# Reading a minibinder's interface with a PemK/MazF toxin

The target is a type II toxin-antitoxin system PemK/MazF family toxin from Lactobacillaceae.

Target sequence: MSSNYIPEQQDIVWINFQPSKANELKGRHPAVVLSNSGYTMVTGLVAVSPITHAADNRLKELFVPIKTNFGIEGFVNPLQFHTFSMAGRHVEFAGGLLDDASFAVVLRVHQQILNYV

Starting binder sequence: MTEEERRALEREVWEKRKAQRERGTAQMVDLLEEMRRNAIARGADEEEAVEFFGGLIERVRSLSAGDTMEDFNEIELKAREYAEAQ

Co-folded model of the target and the binder:
Amino acid sequence: MSSNYIPEQQDIVWINFQPSKANELKGRHPAVVLSNSGYTMVTGLVAVSPITHAADNRLKELFVPIKTNFGIEGFVNPLQFHTFSMAGRHVEFAGGLLDDASFAVVLRVHQQILNYV
Amino acid sequence: MTEEERRALEREVWEKRKAQRERGTAQMVDLLEEMRRNAIARGADEEEAVEFFGGLIERVRSLSAGDTMEDFNEIELKAREYAEAQ
């Protein structure tokens, strides 16, 4: 099991937003991990916000623009946060972490939405 | 980017992730201990709660103890190969 990857908070990952059958990789999207690895080890779940190129979203002014040195660029949509089971989602490390400044903005948005000040 | 610069960046990523994992492990252990105390205070059987939460704590700590840079380098290589195939 050389690919026993456990997501860590701030990782950028590839993940299937739809549950997939074995060996299906359709529907892969980049996302930033919000949960820590201990959460994942306890629950088998991972919490993420998606990264998108959706320039036509009317709420894009609230999105966090990002560019990485490992081929991922676009916008973190901090208005969405999803909890997925690791099973069947093909969660894979995308090559690095989101930069600290961008991640801080994402977390601040979630704190305001969820009122955890 | 030179190969030396790339390796330095990869080590920086590893070190940052390792520090975050150690911090998150400590925080999760603290949370699990608090949840155990809360469960007992709400009437859960003490022996069962200690066993259940102790097992989760052991699992979380085992994850952190087993983490190596060599395993992470393999994960990074897979990520780079995937990106190049895009």

Every structure and outcome here reflects how a prediction model sees the interface, and none comes from an experiment.

## The first helix and its partners

What happens when the starting binder, our first reference, takes the swaps R21Y and Y82F? Arg21, in helix 1, forms a salt bridge with the target's Glu8 and hydrogen bonds to its Ser37 and Ile6 backbone. Tyr82, in helix 3, rests against target Trp14.

The variant ranks lower, and the model cannot place it confidently. Losing the arginine's polar contacts is a plausible cause, but this round cannot separate the two swaps.

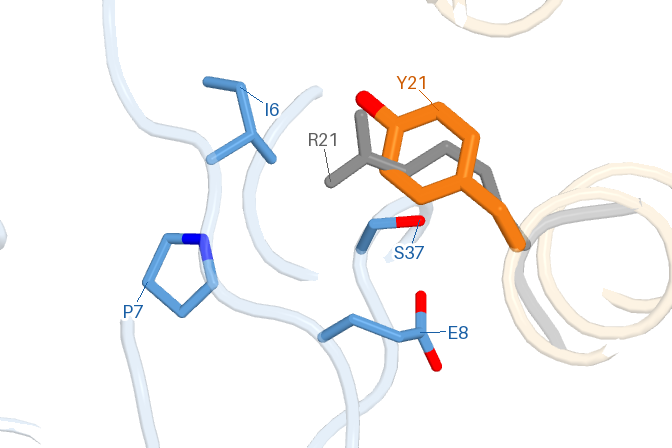
R21Y near target Ile6, Pro7, Glu8 and Ser37, with the old side chain gray, the new one orange and target residues blue. These views use one predicted model apiece and draw its polar contacts as dashes; the discussion ignores those that don't recur across predictions.

How does R21V fare alone, putting a short, branched side chain where arginine reaches target Ile6, Glu8 and Ser37?

It is predicted to be deleterious, and no reliable pose emerges. Valine has neither a charge nor side-chain hydrogen bond donors, which suggests that the polar tip of Arg21 matters.

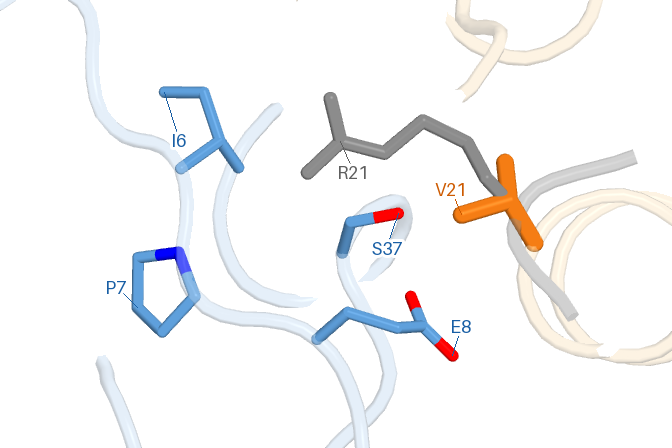
R21V beside target Ile6, Pro7, Glu8 and Ser37.

What about R17Q together with V60T? The binder's Arg17 pairs with target Asp11 and lies against Leu97, while its Val60, in helix 2, only grazes target Gly38, Met41 and Val42.

This pair ranks far lower, with its placement uncertain. Glutamine is polar but cannot make a salt bridge, which may explain the drop, though threonine's hydroxyl near nonpolar target residues could contribute.

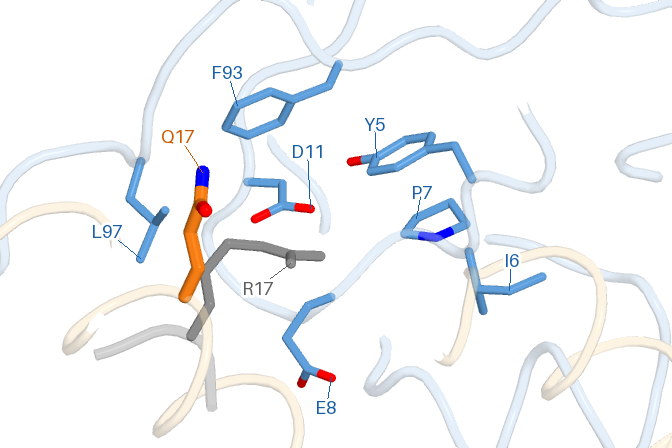
R17Q, laid onto the reference pose, among target residues including Glu8, Asp11 and Leu97.

The binder's Met28 nestles against target Gly38, Tyr39 and Val42. What does M28E do there?

The swap is predicted to be strongly deleterious, and the model finds no convincing arrangement. Glutamate is close to methionine in length, but burying a carboxylate against a largely nonpolar patch probably costs more than the contact returns.

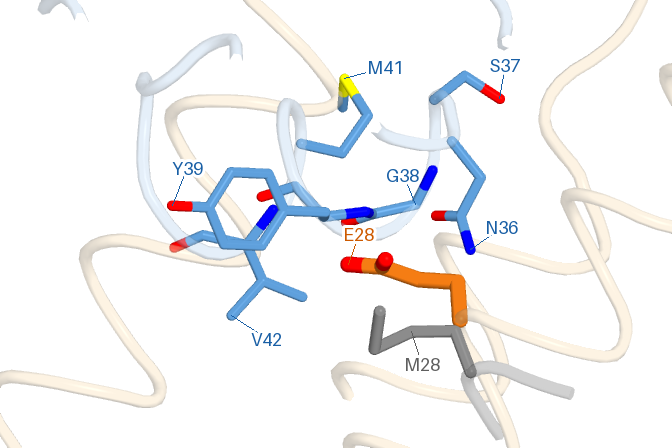
M28E, overlaid on the reference pose, with target residues including Gly38, Tyr39 and Val42.

## Charged and polar positions on helices 1 and 3

How do E74D and E76I affect helix 3? The binder's Glu74 has no steady contact with the target, whereas its Glu76 leans on target Phe93.

Together they rank far lower and leave the pose unresolved. The contacts offer little explanation, since isoleucine could also touch an aromatic ring. Both new residues favor helices less than glutamate does, so the binder's own fold may suffer.

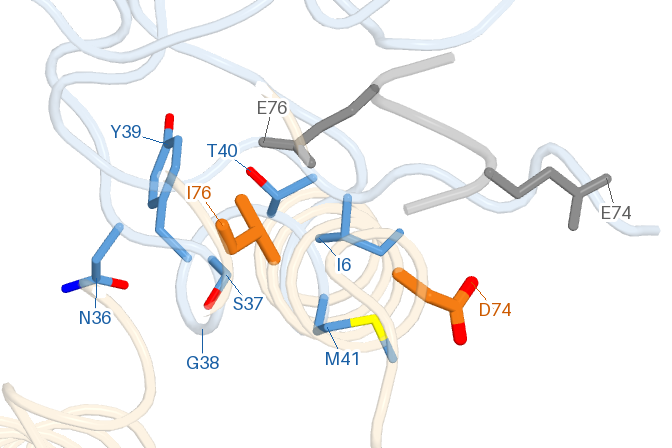
E76I and E74D, laid onto the reference pose, with target Ile6 and Asn36 through Met41.

In helix 1, Gln20 touches target Glu8 and hydrogen bonds to target Gln10. What follows from Q20R?

The swap is predicted to be beneficial, and this variant becomes the reference. Arg20 keeps both contacts and adds packing against Gln10. Elsewhere, binder Arg17 gains a hydrogen bond to the target's Ile6 backbone, binder Arg21 and Val60 reach target Met41, and binder Leu63 loses target Ser37. A longer, positive side chain plausibly suits this acidic neighborhood.

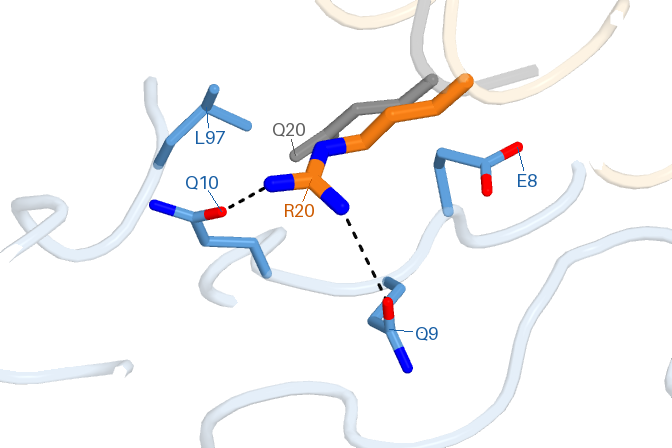
Q20R with target Glu8, Gln9, Gln10 and Leu97.

With Arg20 carried forward, where do K16Y and A79M lead? Binder Lys16 lies against target Leu97 and forms a salt bridge with Asp100, and binder Ala79 sits against target Phe93 and Ala94.

The variant ranks far below the reference and has no dependable pose. Tyrosine gives up a charge pair, and methionine may crowd a space that fits alanine. Either could be responsible.

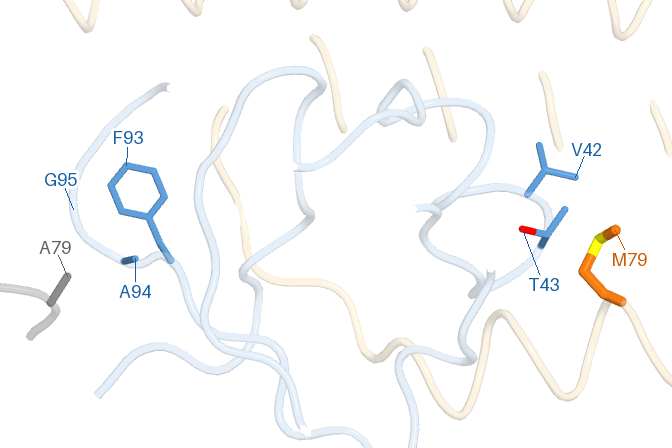
A79M, superimposed on the reference pose, with target residues including Phe93, Ala94 and Gly95.

How does the model judge R21M, which keeps a long, flexible side chain? Binder Arg21 now packs against target Ile6 and Met41, besides making its salt bridge to Glu8 and its two hydrogen bonds.

A strongly deleterious effect is predicted, with no trustworthy placement. Tyrosine, valine and methionine differ widely in shape but all lack a positive charge, so charge is probably central to what this position supplies.

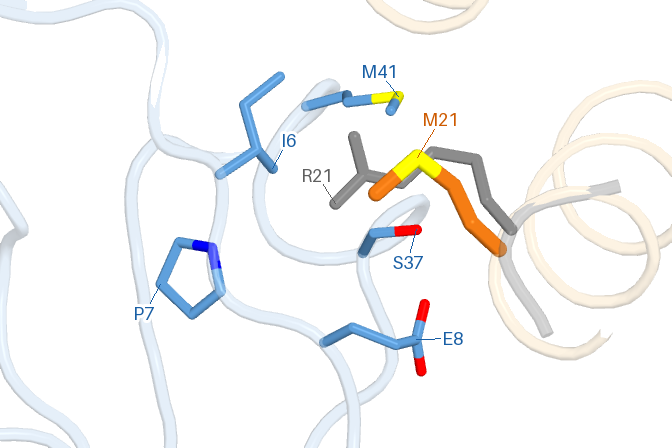
R21M among target Ile6, Pro7, Glu8, Ser37 and Met41.

What if R17I and Y82R remove one arginine and add another? Binder Arg17 engages the target's Asp11, Leu97 and Ile6 backbone, and binder Tyr82 contacts target Trp14.

The combination ranks far lower, and the model cannot settle on a complex. Net charge is unchanged, which suggests that the location of a charge matters, although neither swap is tested alone.

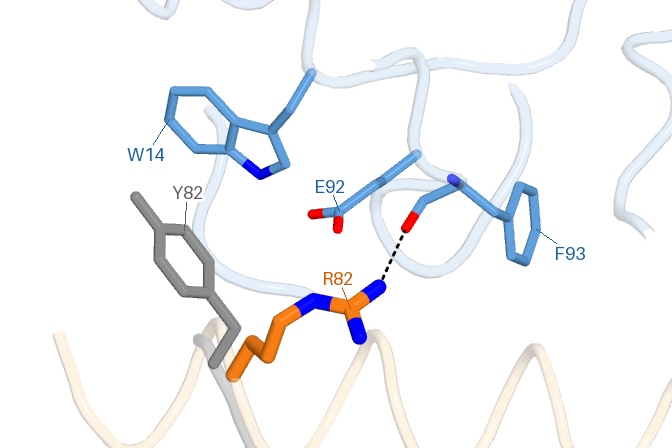
Y82R beside target Trp14, Glu92 and Phe93.

## Around target Phe93 and the N-terminal stretch

Binder Ile75 touches two aromatic target residues, Tyr5 and Phe93. What comes of adding another ring with I75Y?

The swap is predicted to be deleterious. Tyr75 keeps both contacts and even hydrogen bonds to the Tyr5 backbone, and some packing appears elsewhere. However, binder Ala79 loses target Phe93, and binder Arg21 and Val60 lose target Met41. The larger ring may disturb the wider fit, so a new hydrogen bond need not mean a better design.

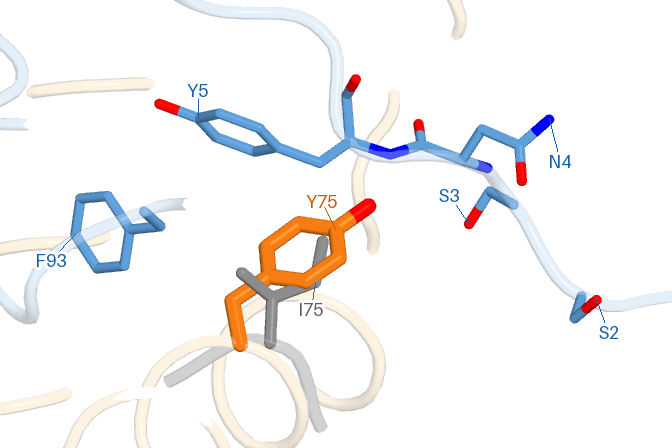
I75Y with target Ser2 through Tyr5 and Phe93.

Where does R17H with K78R land? Binder Arg17 holds the salt bridge to target Asp11 and contacts Ile6 and Leu97, while binder Lys78 has no consistent partner on the target.

It ranks far lower, without a credible pose. Histidine is shorter than arginine and mostly uncharged at neutral pH. All three variants replacing Arg17 fall steeply, which points to that residue, though each carries a second swap.

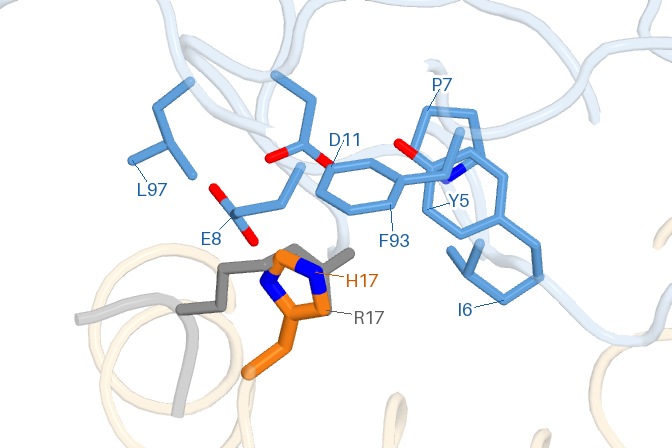
R17H amid target residues including Ile6, Glu8, Asp11 and Leu97.

What is the effect of R20A with L63E? Binder Arg20 touches target Glu8 and hydrogen bonds to Gln10, and Leu63, in helix 2, lies against target Ile6 and Met41.

The pair is predicted to be about neutral, and the reference stays. Ala20 retains only Glu8, and Glu63 only Met41. The thinner contacts do not explain the unchanged rank. These positions may be tolerant, or the swaps may offset each other.

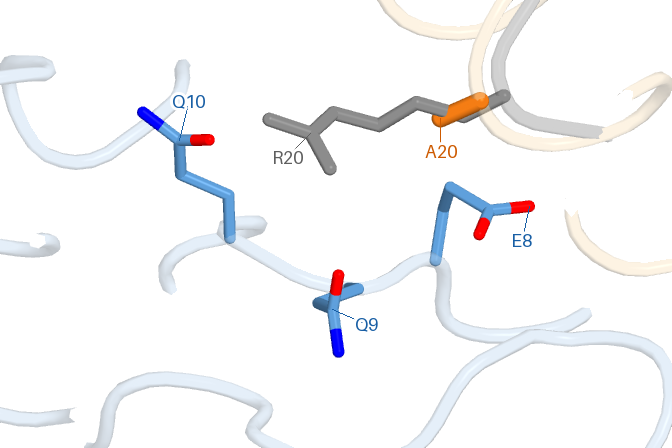
R20A next to target Glu8, Gln9 and Gln10.

The binder's Phe72 meets the target's Phe93. How does the interface respond to F72V?

This variant ranks far lower. Val72 makes no lasting target contact, and the binder shifts. Its Ile75 loses target Tyr5 and its Arg21 and Val60 lose Met41, while its Arg17 reaches Phe93 and its Leu63 reaches Ser37. The large ring probably helps seat helix 3 across a gap that valine cannot span.

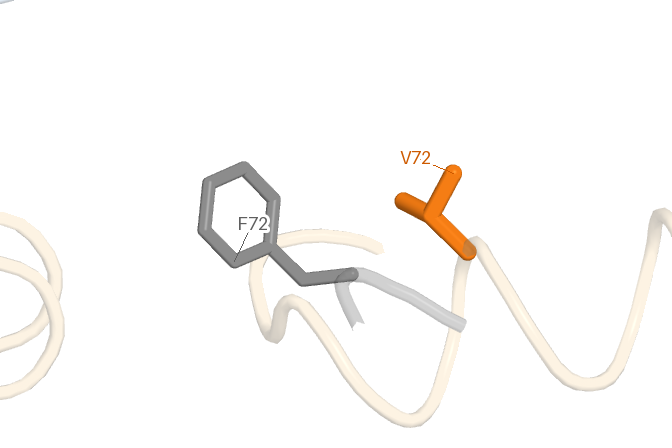
F72V, with the old binder laid onto the new pose and no target residue near enough to draw.

What do K78P and Y82R do to helix 3? Lys78 makes no regular contact with the target, and Tyr82 rests on target Trp14.

The pair is predicted to be deleterious. Pro78 also stays out of contact. Arg82 keeps Trp14 and forms a salt bridge with target Glu92, but comes close to the positive target Arg28. Target Phe93 loses binder Ala79 and gains binder Arg17. Charge repulsion could be at fault, as could proline's tendency to break helices.

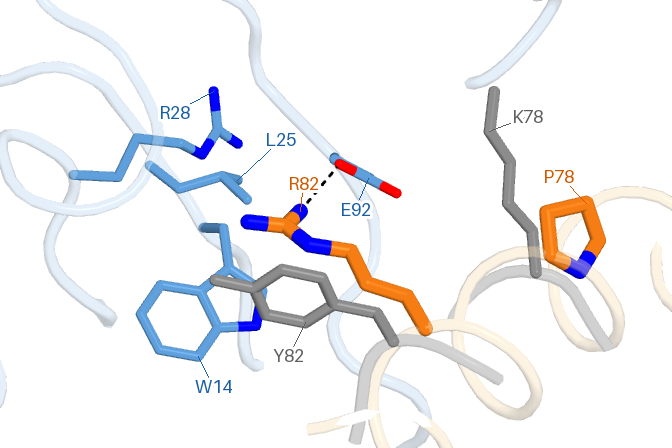
Y82R and K78P with target Trp14, Leu25, Arg28 and Glu92.

## Surfaces near target Met41 and Leu97

How does L63Y fare alongside D67Q? Binder Leu63 contacts target Ile6 and Met41, and Asp67 sits in a binder loop with no steady target contact.

The variant ranks far higher and becomes the reference, keeping both swaps along with Arg20. Tyr63 covers target Ile6, Ser37 and Met41, while Gln67 remains unengaged. Binder Arg21, Arg59 and Val60 gain packing against target Glu8, Met41 and Gly38 respectively, although the hydrogen bonds from binder Arg17 and Arg21 to Ile6, and from Arg21 to Ser37, disappear. Tyrosine may fill this surface better, but a contribution from the loop swap cannot be excluded.

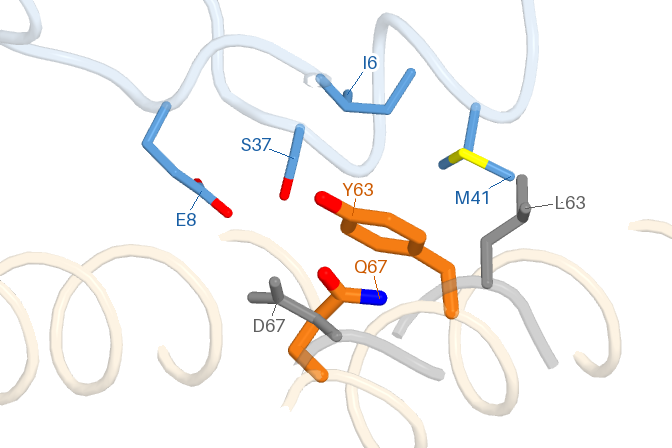
L63Y and D67Q with target Ile6, Glu8, Ser37 and Met41.

What happens with M28N, an uncharged polar residue where the binder's methionine meets target Gly38, Tyr39 and Val42?

It ranks lower. Asn28 touches only Gly38. Taken with M28E, this suggests that the patch favors a side chain that is both long and nonpolar.

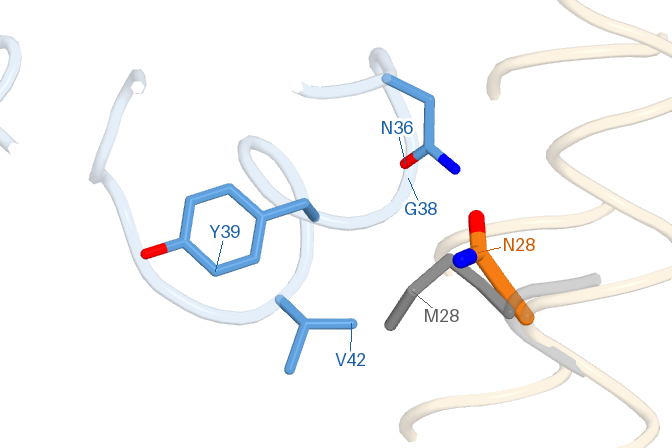
M28N beside target Asn36, Gly38, Tyr39 and Val42.

Val13, in helix 1, only brushes target Phe93 and Leu97. What does the much larger side chain of V13W bring?

The swap is predicted to be strongly deleterious. Trp13 spreads over target Phe70, Gly95, Gly96 and Leu97, and binder Met1 and Glu76 gain contacts, while binder Leu56 loses target Val42. These contacts do not account for so large a fall. The bulky ring may strain the overall fit.

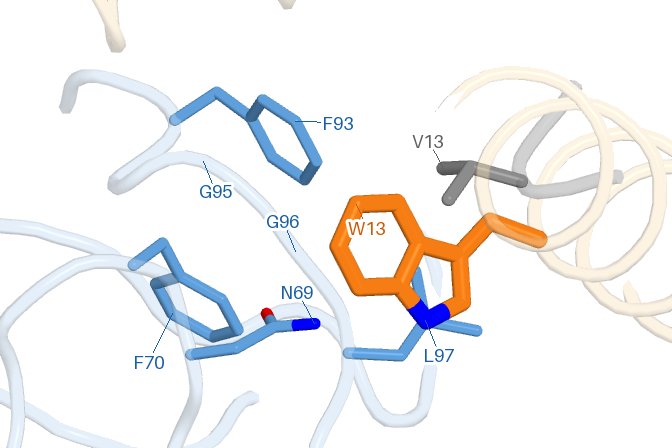
V13W among target residues including Phe70, Gly95, Gly96 and Leu97.

## The interface as a whole

The best design carries Q20R, L63Y and D67Q. It ranks far higher than the start, and its interface is predicted with confidence.

Final binder sequence: MTEEERRALEREVWEKRKARRERGTAQMVDLLEEMRRNAIARGADEEEAVEFFGGLIERVRSYSAGQTMEDFNEIELKAREYAEAQ

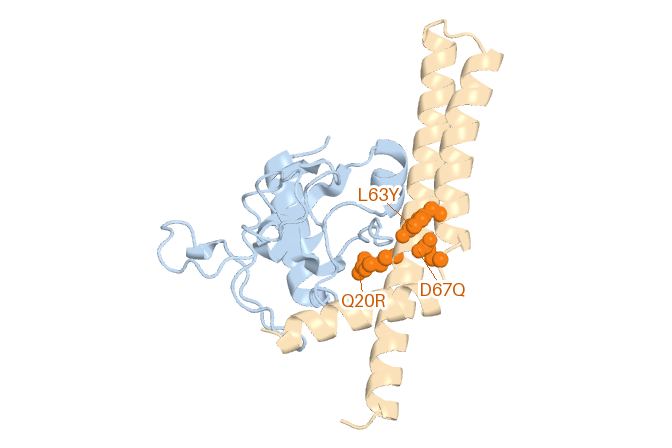
The whole final complex, with the target pale blue, the binder pale orange and side chains that differ from the start as orange spheres.

The predictions favor long, positive side chains on helix 1 facing the target's acidic residues. Binder Arg21 pairs with Glu8, Arg17 with Asp11, and Lys16 and Arg20 with Asp100. The case is most direct for Arg21, while position 20 benefits from arginine but appears more forgiving.

Beside these charges, the favored binder offers fitted, largely nonpolar contacts. Its Met28 covers target Gly38, Tyr39 and Val42, and its Tyr63, tested only with Gln67, covers Ile6, Ser37 and Met41. On helix 3, aromatic Phe72, branched Ile75 and small Ala79 gather around target Phe93, and Tyr82 meets target Trp14.

The predictions disfavor uncharged replacements at binder positions 17 and 21, polar residues at 28, a small side chain at 72, and bulky rings at 13 or 75, even when those rings add contacts. Swaps that could weaken helix 3 also deserve caution, although that evidence comes from paired changes.